Student: The target is the L,D-transpeptidase catalytic domain from Cohaesibacter, with this sequence: MLALGHSLISYLKTKIFTPLSKTAALGLMLTALLGATPSFATVNDEIQIRVDLAKQKMFVSINGWKKYTWPISSAREGFDTPEGLYRPTRMYETYRSKEYNNAPMPYSIFFYRGYAIHGTSAVKSLGTPASHGCIRLDPDNAKQLYELVDVNGKNNTRVFIH

The starting nanobody, numbered sequentially along its chain, is: QVQLVESGGGSVQAGGSLRLSCAASGVIPSILAMGWFRQAPGKQREFVAAITGDGDKTYYADSVKGRFTITRDNAKNTMYLQMDSLKPEDTAVYYCNALIIGLNGGARSYWGQGTQVTVSS

Structure prediction before any mutation:
């Protein structure tokens, strides 16, 4: 994991002690060497959810490391899954679609208007377009994704549908 | 390390135009998409526009459709945002974003430092 940023506090401490003797200069060199290892911990992981509509696959990366590749179902002929760059907006462990006969949408991650990524019992259709617009996942994969996003935060998650 | 450098921000009167640029530098394996986000004071960062790495598709937030145009120069790894018919509500810090596939096969977002756009009434 690579963090972009610098410790301002370490910089200020070095400047405060700059006018010291040659012995302090050796101490400054040791401090500078210790401060030259800028390993910055990220509070939350960055989650990248990429959906390839042509391949009917989802690719999930954490801080740039490939983690999961899953089959999905997006909109079938006559419907659209909206392409674009999104963020999760709302998340529900349980949800039912009022538009489509109260169909269960477990582990829903909404990203644009009423469009969501969610689990489906129609696992045999995964890998082919079969929905009215949402992105369907195997329920176990939807749970894993939901938990990953919940722990790391919606603001640290990106959804790219292309 | 990939770095993104924005330029072209500034101040204009409402109805005016600005062109933002974002140049990607460093080790650049494969760019899936580049885009612009903006953040006004006291608001959350919001999506503005994006373009795919091959330049085939563009995406726009509803609030900027028809006024903003995103383009890309693949040879320079540079993306441009032409902003026309600017409104005071377009005032924000604009951040360049690039979604890049690294050598490990994973995708990661990189962000620029931001460039200020100010549109006065």
């Amino acid at each position: 994991m690579l963090a972009l940023g610098h410790s301002l506090i370490s910089y200020l401490k070095t400047k405060i002690f700059t006018p010291l003797s040659k012995t302090a200069a050796l101490g400054l060199m040791l401090t500078a060497l210790l401060g030259a290892t800028p390993s910055f911990a990220t509070v939350n992981d960055e989650i990248q959810i990429r959906v390839d509509l042509a391949k009917q696959k989802m690719f999930v990366s954490i801080n740039g490391w490939k983690k999961y590749t899953w089959p999905i179902s997006s909109a079938r002929e006559g419907f659209d899954t909206p392409e674009g760059l999104y963020r999760p907006t709302r998340m529900y462990e349980t949800y039912r679609s009022k538009e489509y006969n109260n169909a269960p949408m477990p582990y829903s991650i909404f990203f644009y208007r009423g469009y969501a990524i969610h689990g489906t019992s129609a696992v045999k259709s995964l890998g082919t377009p079969a929905s009215h617009g949402c992105i369907r996942l195997d329920p176990d994969n939807a749970k894993q994704l939901y938990e990953l996003v919940d722990v790391n935060g919606k603001n640290n998650t990106r959804v790219f549908i292309h | 390390q990939v770095q993104l450098v924005e330029s072209g921000g500034g101040s204009v009167q409402a109805g005016g135009s600005l062109r933002l640029s974002c140049a990607a530098s460093g080790v650049i394996p494969s760019i899936l998409a580049m885009g612009w986000f903006r953040q006004a004071p006291g608001k959350q960062r919001e999506f503005v526009a994006a373009i795919t790495g091959d330049g085939d598709k563009t995406y726009y937030a509803d609030s900027v459709k028809g006024r903003f145009t995103i383009t890309r120069d693949n040879a320079k790894n540079t993306m441009y945002l032409q902003m026309d018919s600017l409104k005071p509500e377009d005032t924000a810090v604009y951040y360049c974003n690039a979604l890049i596939i690294g050598l490990n096969g994973g995708a990661r977002s990189y962000w620029g430092q931001g460039t200020q756009v100010t549109v006065s009434s």

Tutor: All structures and outcomes here come from computation, not from experiment.

Student: The first design is L32F/G106E. Binder L32 in CDR1 rests against target R50, while G106 in CDR3 grazes target S61, G64, W65 and K66. Is it predicted to bind more tightly or more loosely than the start?

Tutor: Far more loosely, with no reliable placement on the target. Both substitutions add bulk, so crowding is plausible, but their effects cannot be separated. The start remains our reference.

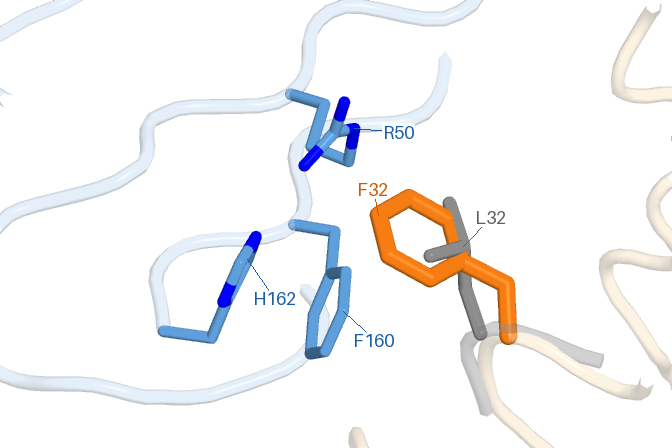
L32F overlaid on the reference pose near target R50, F160 and H162, with the old side chain gray, the new one orange and target residues blue. Dashes in these pictures mark polar contacts in a single prediction; a bond that most other predictions lack is treated as absent in the text.

Student: A33 in CDR1 lies against target F160. Does A33S enhance predicted binding?

Tutor: Yes, it does. Serine still sits against F160, so a small polar side chain seems to fit, though the contacts do not explain the gain. A33S is carried forward as the reference.

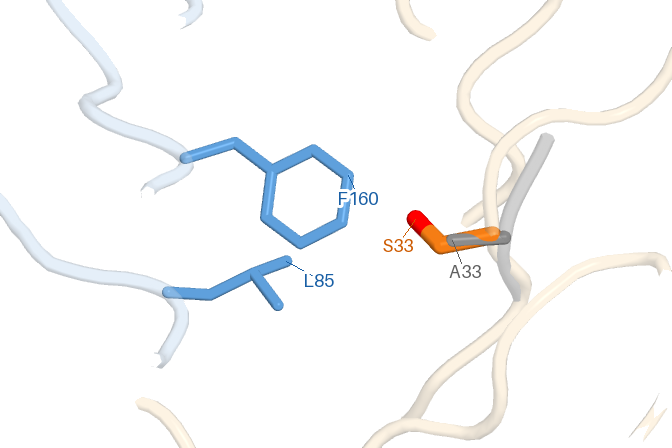
A33S beside target L85 and F160, with the old binder overlaid on the new pose.

Student: In CDR3, N104 hydrogen-bonds to the backbone of target G64, and S109 to target Q48. Which way do you expect N104G/S109E to shift affinity?

Tutor: Sharply upward. E109 lies along target R158 and forms a salt bridge with it. Binder G104 and G106 make backbone-to-backbone hydrogen bonds with target K66 and G64, respectively, and A107 meets target Q48. Binder F37 loses target L85, and L99 loses Q48. The charge pair and the backbone pairing could each help, so neither substitution gets the credit from this design alone. Both join the reference.

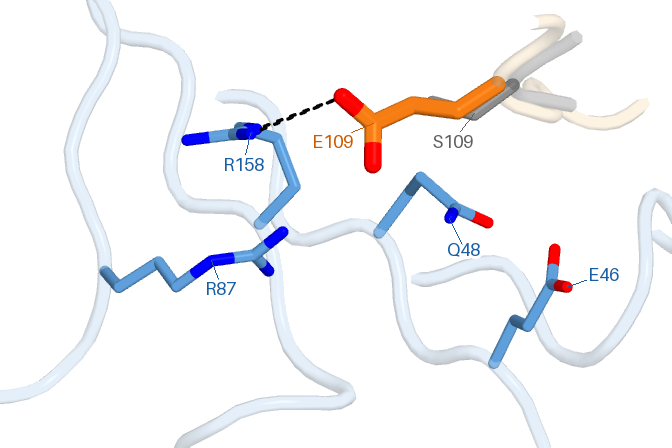
S109E with target E46, Q48, R87 and R158.

Student: Binder S33 touches target F160, and G104 pairs with the backbone of target K66. Is predicted binding lower or higher after S33D/G104Y?

Tutor: Much lower, and no dependable complex emerges. Aspartate may be costly to bury against an aromatic ring, or tyrosine may disturb the loop. The reference stays.

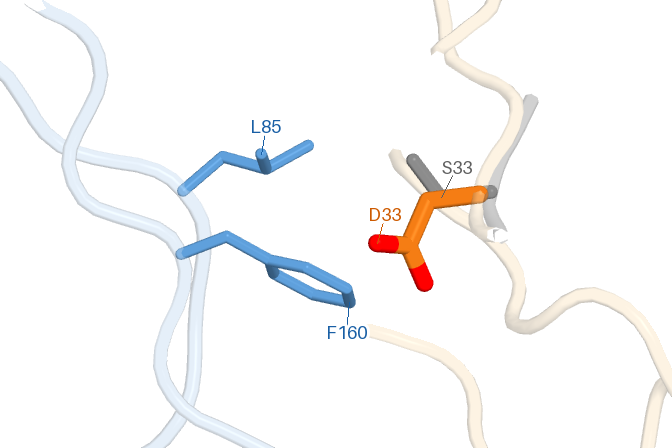
S33D overlaid on the reference pose near target L85 and F160.

Student: The backbone of binder G106 now bonds to that of target G64. What happens to binding with G106Y?

Tutor: It is predicted to deteriorate greatly, leaving the binding mode uncertain. Glycine lets a chain approach closely and adopt angles that other residues resist, and this backbone pairing probably depends on one of those properties.

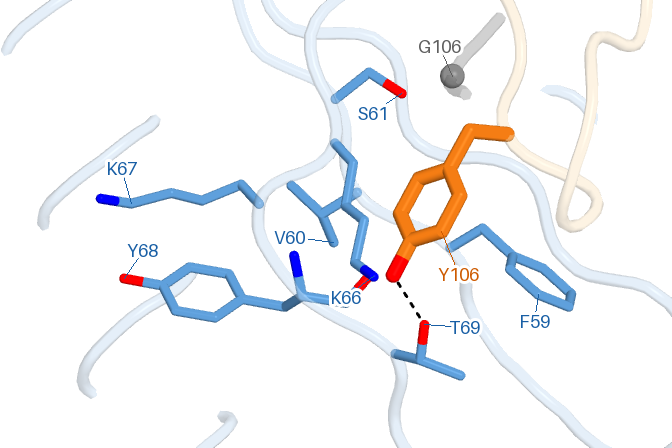
G106Y with target residues including V60, S61, K66 and Y68.

Student: G106T/R108Q changes that glycine along with binder R108, which forms a salt bridge with target E46 and lies against N63 and G64. Is the modelled binding tighter or looser?

Tutor: Far looser, with no trustworthy pose. Threonine branches right beside the backbone, and glutamine lacks the charge for a salt bridge. Either could be responsible.

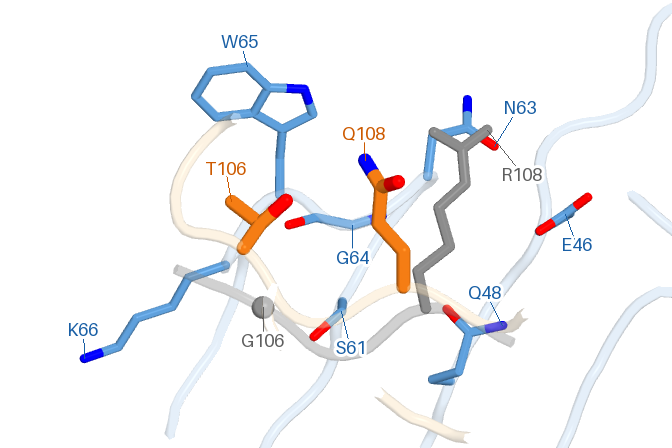
G106T/R108Q overlaid on the reference pose near target E46, N63, G64 and W65.

Student: Binder L32 contacts target R50, and G105 in CDR3 only brushes target G64 and K66. Does L32M/G105T enhance binding in the prediction?

Tutor: No, it greatly reduces it, and the nanobody finds no convincing position. A glycine with little contact can still shape a turn, so threonine may distort CDR3, but methionine could also fit poorly at 32.

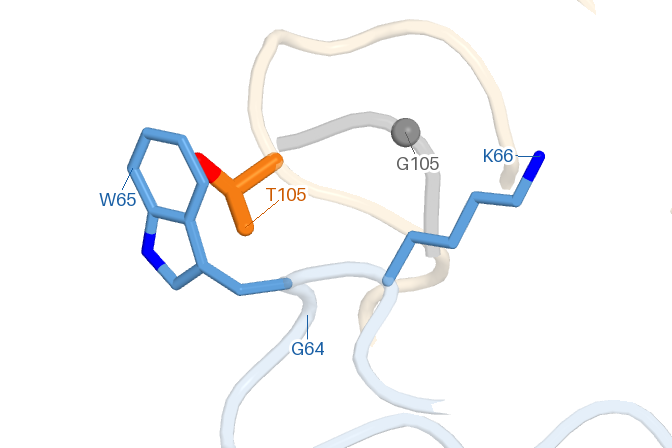
G105T overlaid on the reference pose near target G64, W65 and K66.

Student: Binder A107 touches target Q48 and hydrogen-bonds through its backbone to S61, while E109 pairs with target R158. Predict the direction of affinity for A107S/E109Y.

Tutor: Affinity likely drops steeply, and the pose is unresolved. Tyrosine cannot replace the charge attraction to R158, and serine puts a hydroxyl where a methyl group fitted. How much each matters is unknown.

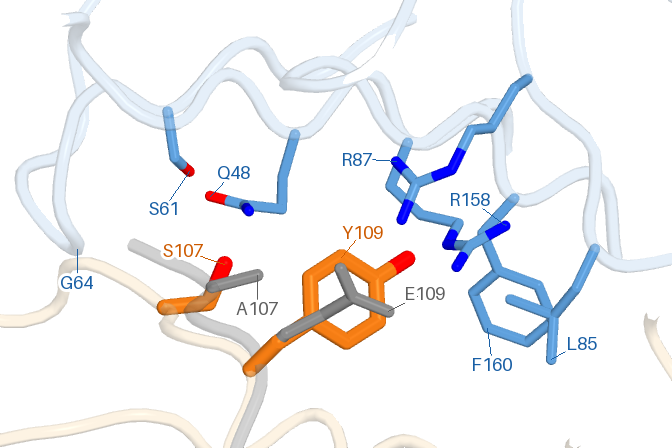
A107S/E109Y overlaid on the reference pose near target Q48, S61 and R158.

Student: G104A/R108N alters the binder glycine paired with target K66 and the arginine that reaches target E46, N63 and G64. Is computed binding lower or higher?

Tutor: Far lower. The nanobody shifts, neither new residue keeps a steady hold on the target, and E109 stops lying against target R158. Together the substitutions seem to unseat CDR3, including a position that was left unchanged.

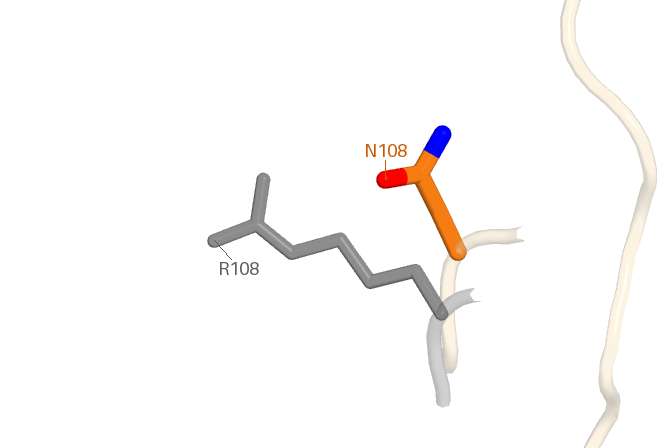
R108N, with the old binder overlaid on the new pose and no target residue near enough to draw.

Student: L99 in CDR3 packs against target F160. What happens to binding when the binder carries L99K?

Tutor: It probably deteriorates severely, with no credible pose predicted. Leucine offers the ring a hydrophobic partner. Lysine would bring a charge into that patch, near the positive target R158, which is likely unfavorable on both counts.

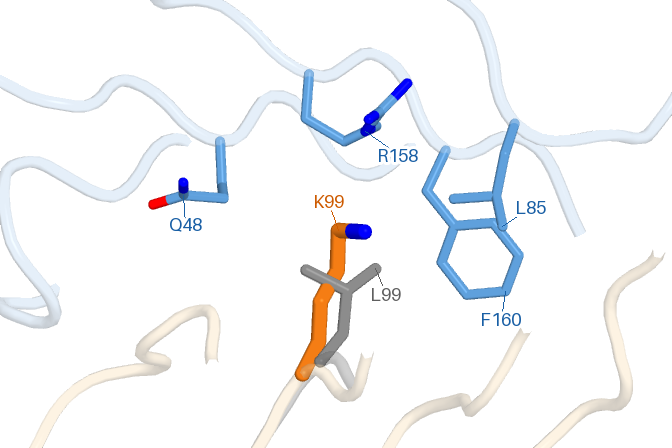
L99K overlaid on the reference pose near target Q48, L85, R158 and F160.

Student: G106M returns to the binder glycine bonded to target G64. Is it expected to be a tighter or a looser binder?

Tutor: A much looser one, again without a settled pose. Methionine is flexible and unbranched, yet it fares like tyrosine. That suggests the difficulty goes beyond rigid rings and may lie in giving up glycine at all.

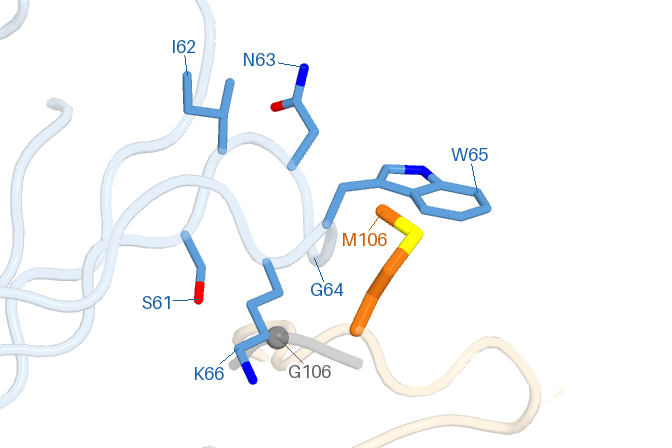
G106M overlaid on the reference pose near target S61, N63, G64 and W65.

Student: G104N restores the original asparagine in place of the glycine paired with target K66. Does it enhance predicted binding?

Tutor: No, binding is essentially unaltered. N104 hydrogen-bonds to the backbone of target G64 and rests on W65, while binder G106 loses its bond to G64. The two arrangements appear about equally good. Since undoing N104G costs so little, S109E probably supplied most of that pair's gain. The reference keeps G104.

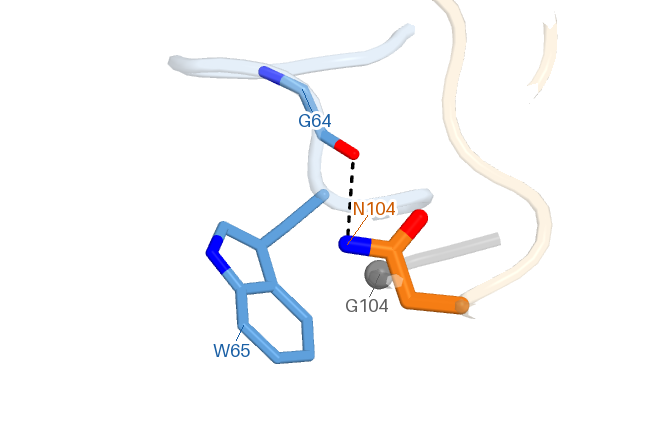
G104N with target G64 and W65.

Student: Binder S33 sits against target F160, and N97, at the base of CDR3, has no stable contact with the target. Which way does S33A/N97Y move the predicted affinity?

Tutor: Upward. A33 keeps the F160 contact, and Y97 reaches target L85. An aromatic ring can cover a leucine that the shorter, polar asparagine does not engage. That is a plausible reason, though neither substitution is tested alone on this reference. Both are carried forward, so position 33 is alanine again.

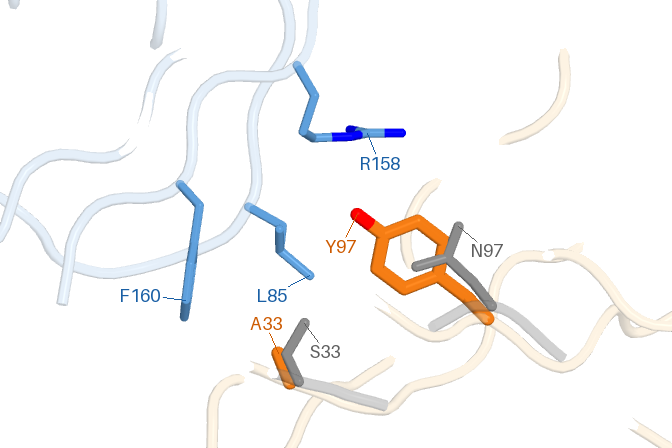
S33A/N97Y with target L85, R158 and F160.

Student: Binder G106 bonds to the backbone of target G64, and R108 lies along target N63 and G64. Is modelled binding lower or higher after G106F/R108G?

Tutor: Much lower. F106 does settle on target G64 and W65, but G108 hardly reaches G64. Binder A107 trades its bond to target S61 for one to the G64 backbone, G104 loses target K66, and A50 gains target L85. The new contacts apparently cannot repay the rearranged loop and the missing arginine.

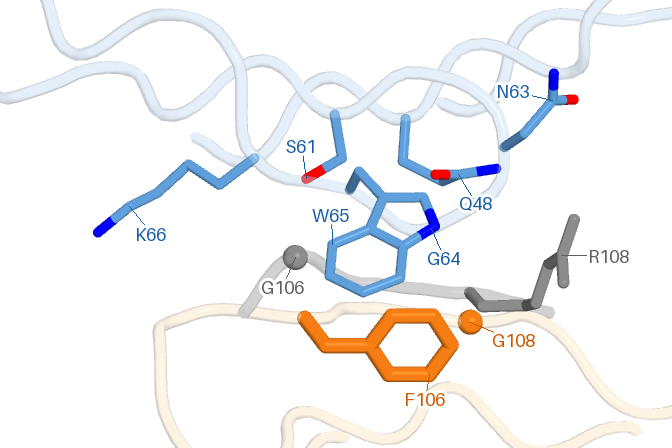
G106F/R108G with target residues including S61, N63, G64 and W65.

Student: What happens to binding with L32F alone, replacing the binder leucine that rests on target R50?

Tutor: It is predicted to deteriorate greatly. F32 touches target R50, F160 and H162, but binder Y59 in CDR2 loses its hydrogen bond to target E83. The larger ring may nudge the nanobody out of its best fit. Touching more residues does not guarantee a better interface.

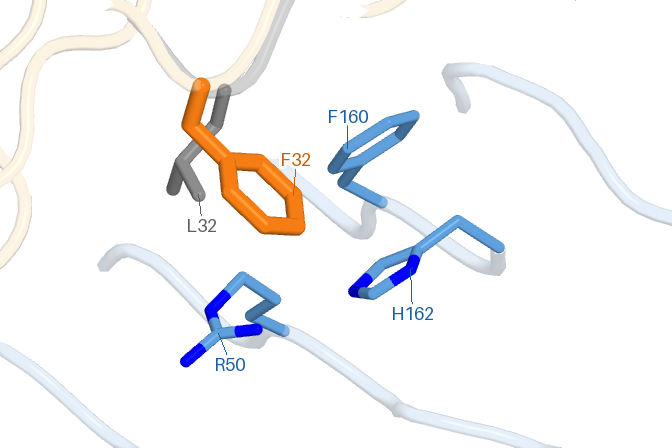
L32F with target R50, F160 and H162.

Student: L32F/G105D combines that substitution beside target R50 with one at the binder glycine skimming target G64 and K66. Is the prediction tighter or looser than the reference?

Tutor: Far looser. F32 again meets target R50, F160 and H162, and D105 lies against K66 without a salt bridge. The pose shifts, and binder G104, A107 and R108 lose target K66, Q48 and N63, respectively. L32F is damaging enough alone that the effect of aspartate remains unclear.

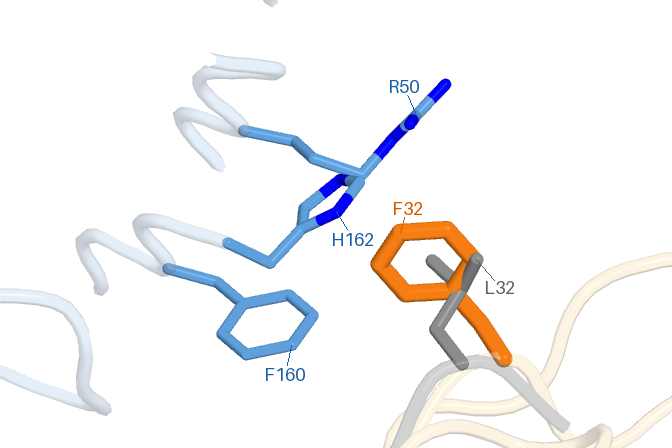
L32F, within L32F/G105D, beside target R50, F160 and H162.

Student: K57 in CDR2 packs against target E83 and forms a salt bridge with it, while binder G104 pairs with target K66. Does K57H/G104D enhance predicted binding?

Tutor: No, it reduces it. Histidine, shorter and mostly neutral, scarcely reaches E83. D104 rests on target W65 and hydrogen-bonds to the K66 backbone. Binder E109 gains target Q48, but G106 loses its bond to target G64, A107 loses Q48 and R108 loses N63. The missing salt bridge and the loosened CDR3 could both contribute.

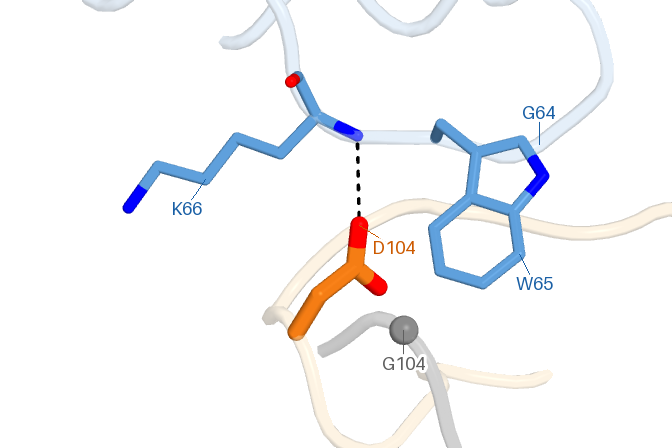
G104D near target G64, W65 and K66, with the old binder overlaid on the new pose.

Student: Which design is best overall?

Tutor: The one carrying N97Y/N104G/S109E relative to the start. It has a confidently modelled interface and is predicted to bind far better. Its sequence is: QVQLVESGGGSVQAGGSLRLSCAASGVIPSILAMGWFRQAPGKQREFVAAITGDGDKTYYADSVKGRFTITRDNAKNTMYLQMDSLKPEDTAVYYCYALIIGLGGGAREYWGQGTQVTVSS

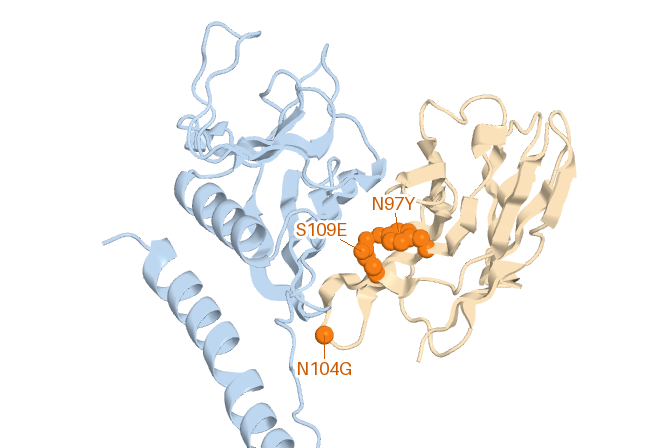
The final complex, with the target pale blue, the binder pale orange and side chains that differ from the start as orange spheres.

Student: What does this target want from a binder?

Tutor: The predictions favor hydrophobic cover for target L85 and F160, supplied by binder F47 and Y97 on the first and L99, Y59 and a small residue at 33 on the second. They favor leucine at 32 against target R50.

Around that patch, they favor complementary charges. Glutamate at 109 facing target R158 has the best support, even though target E46 is close by. Binder K57 pairs with target E83, which also takes a hydrogen bond from Y59, and binder D62 pairs with target R113.

Along target S61 to K66, they favor a close-fitting CDR3 backbone, with glycine at 106 and either glycine or asparagine at 104. G105, A107 and R108 are sensible to keep, although they are only ever changed alongside other positions. The clearest things to avoid are a bulky side chain at 106, lysine at 99 and phenylalanine at 32.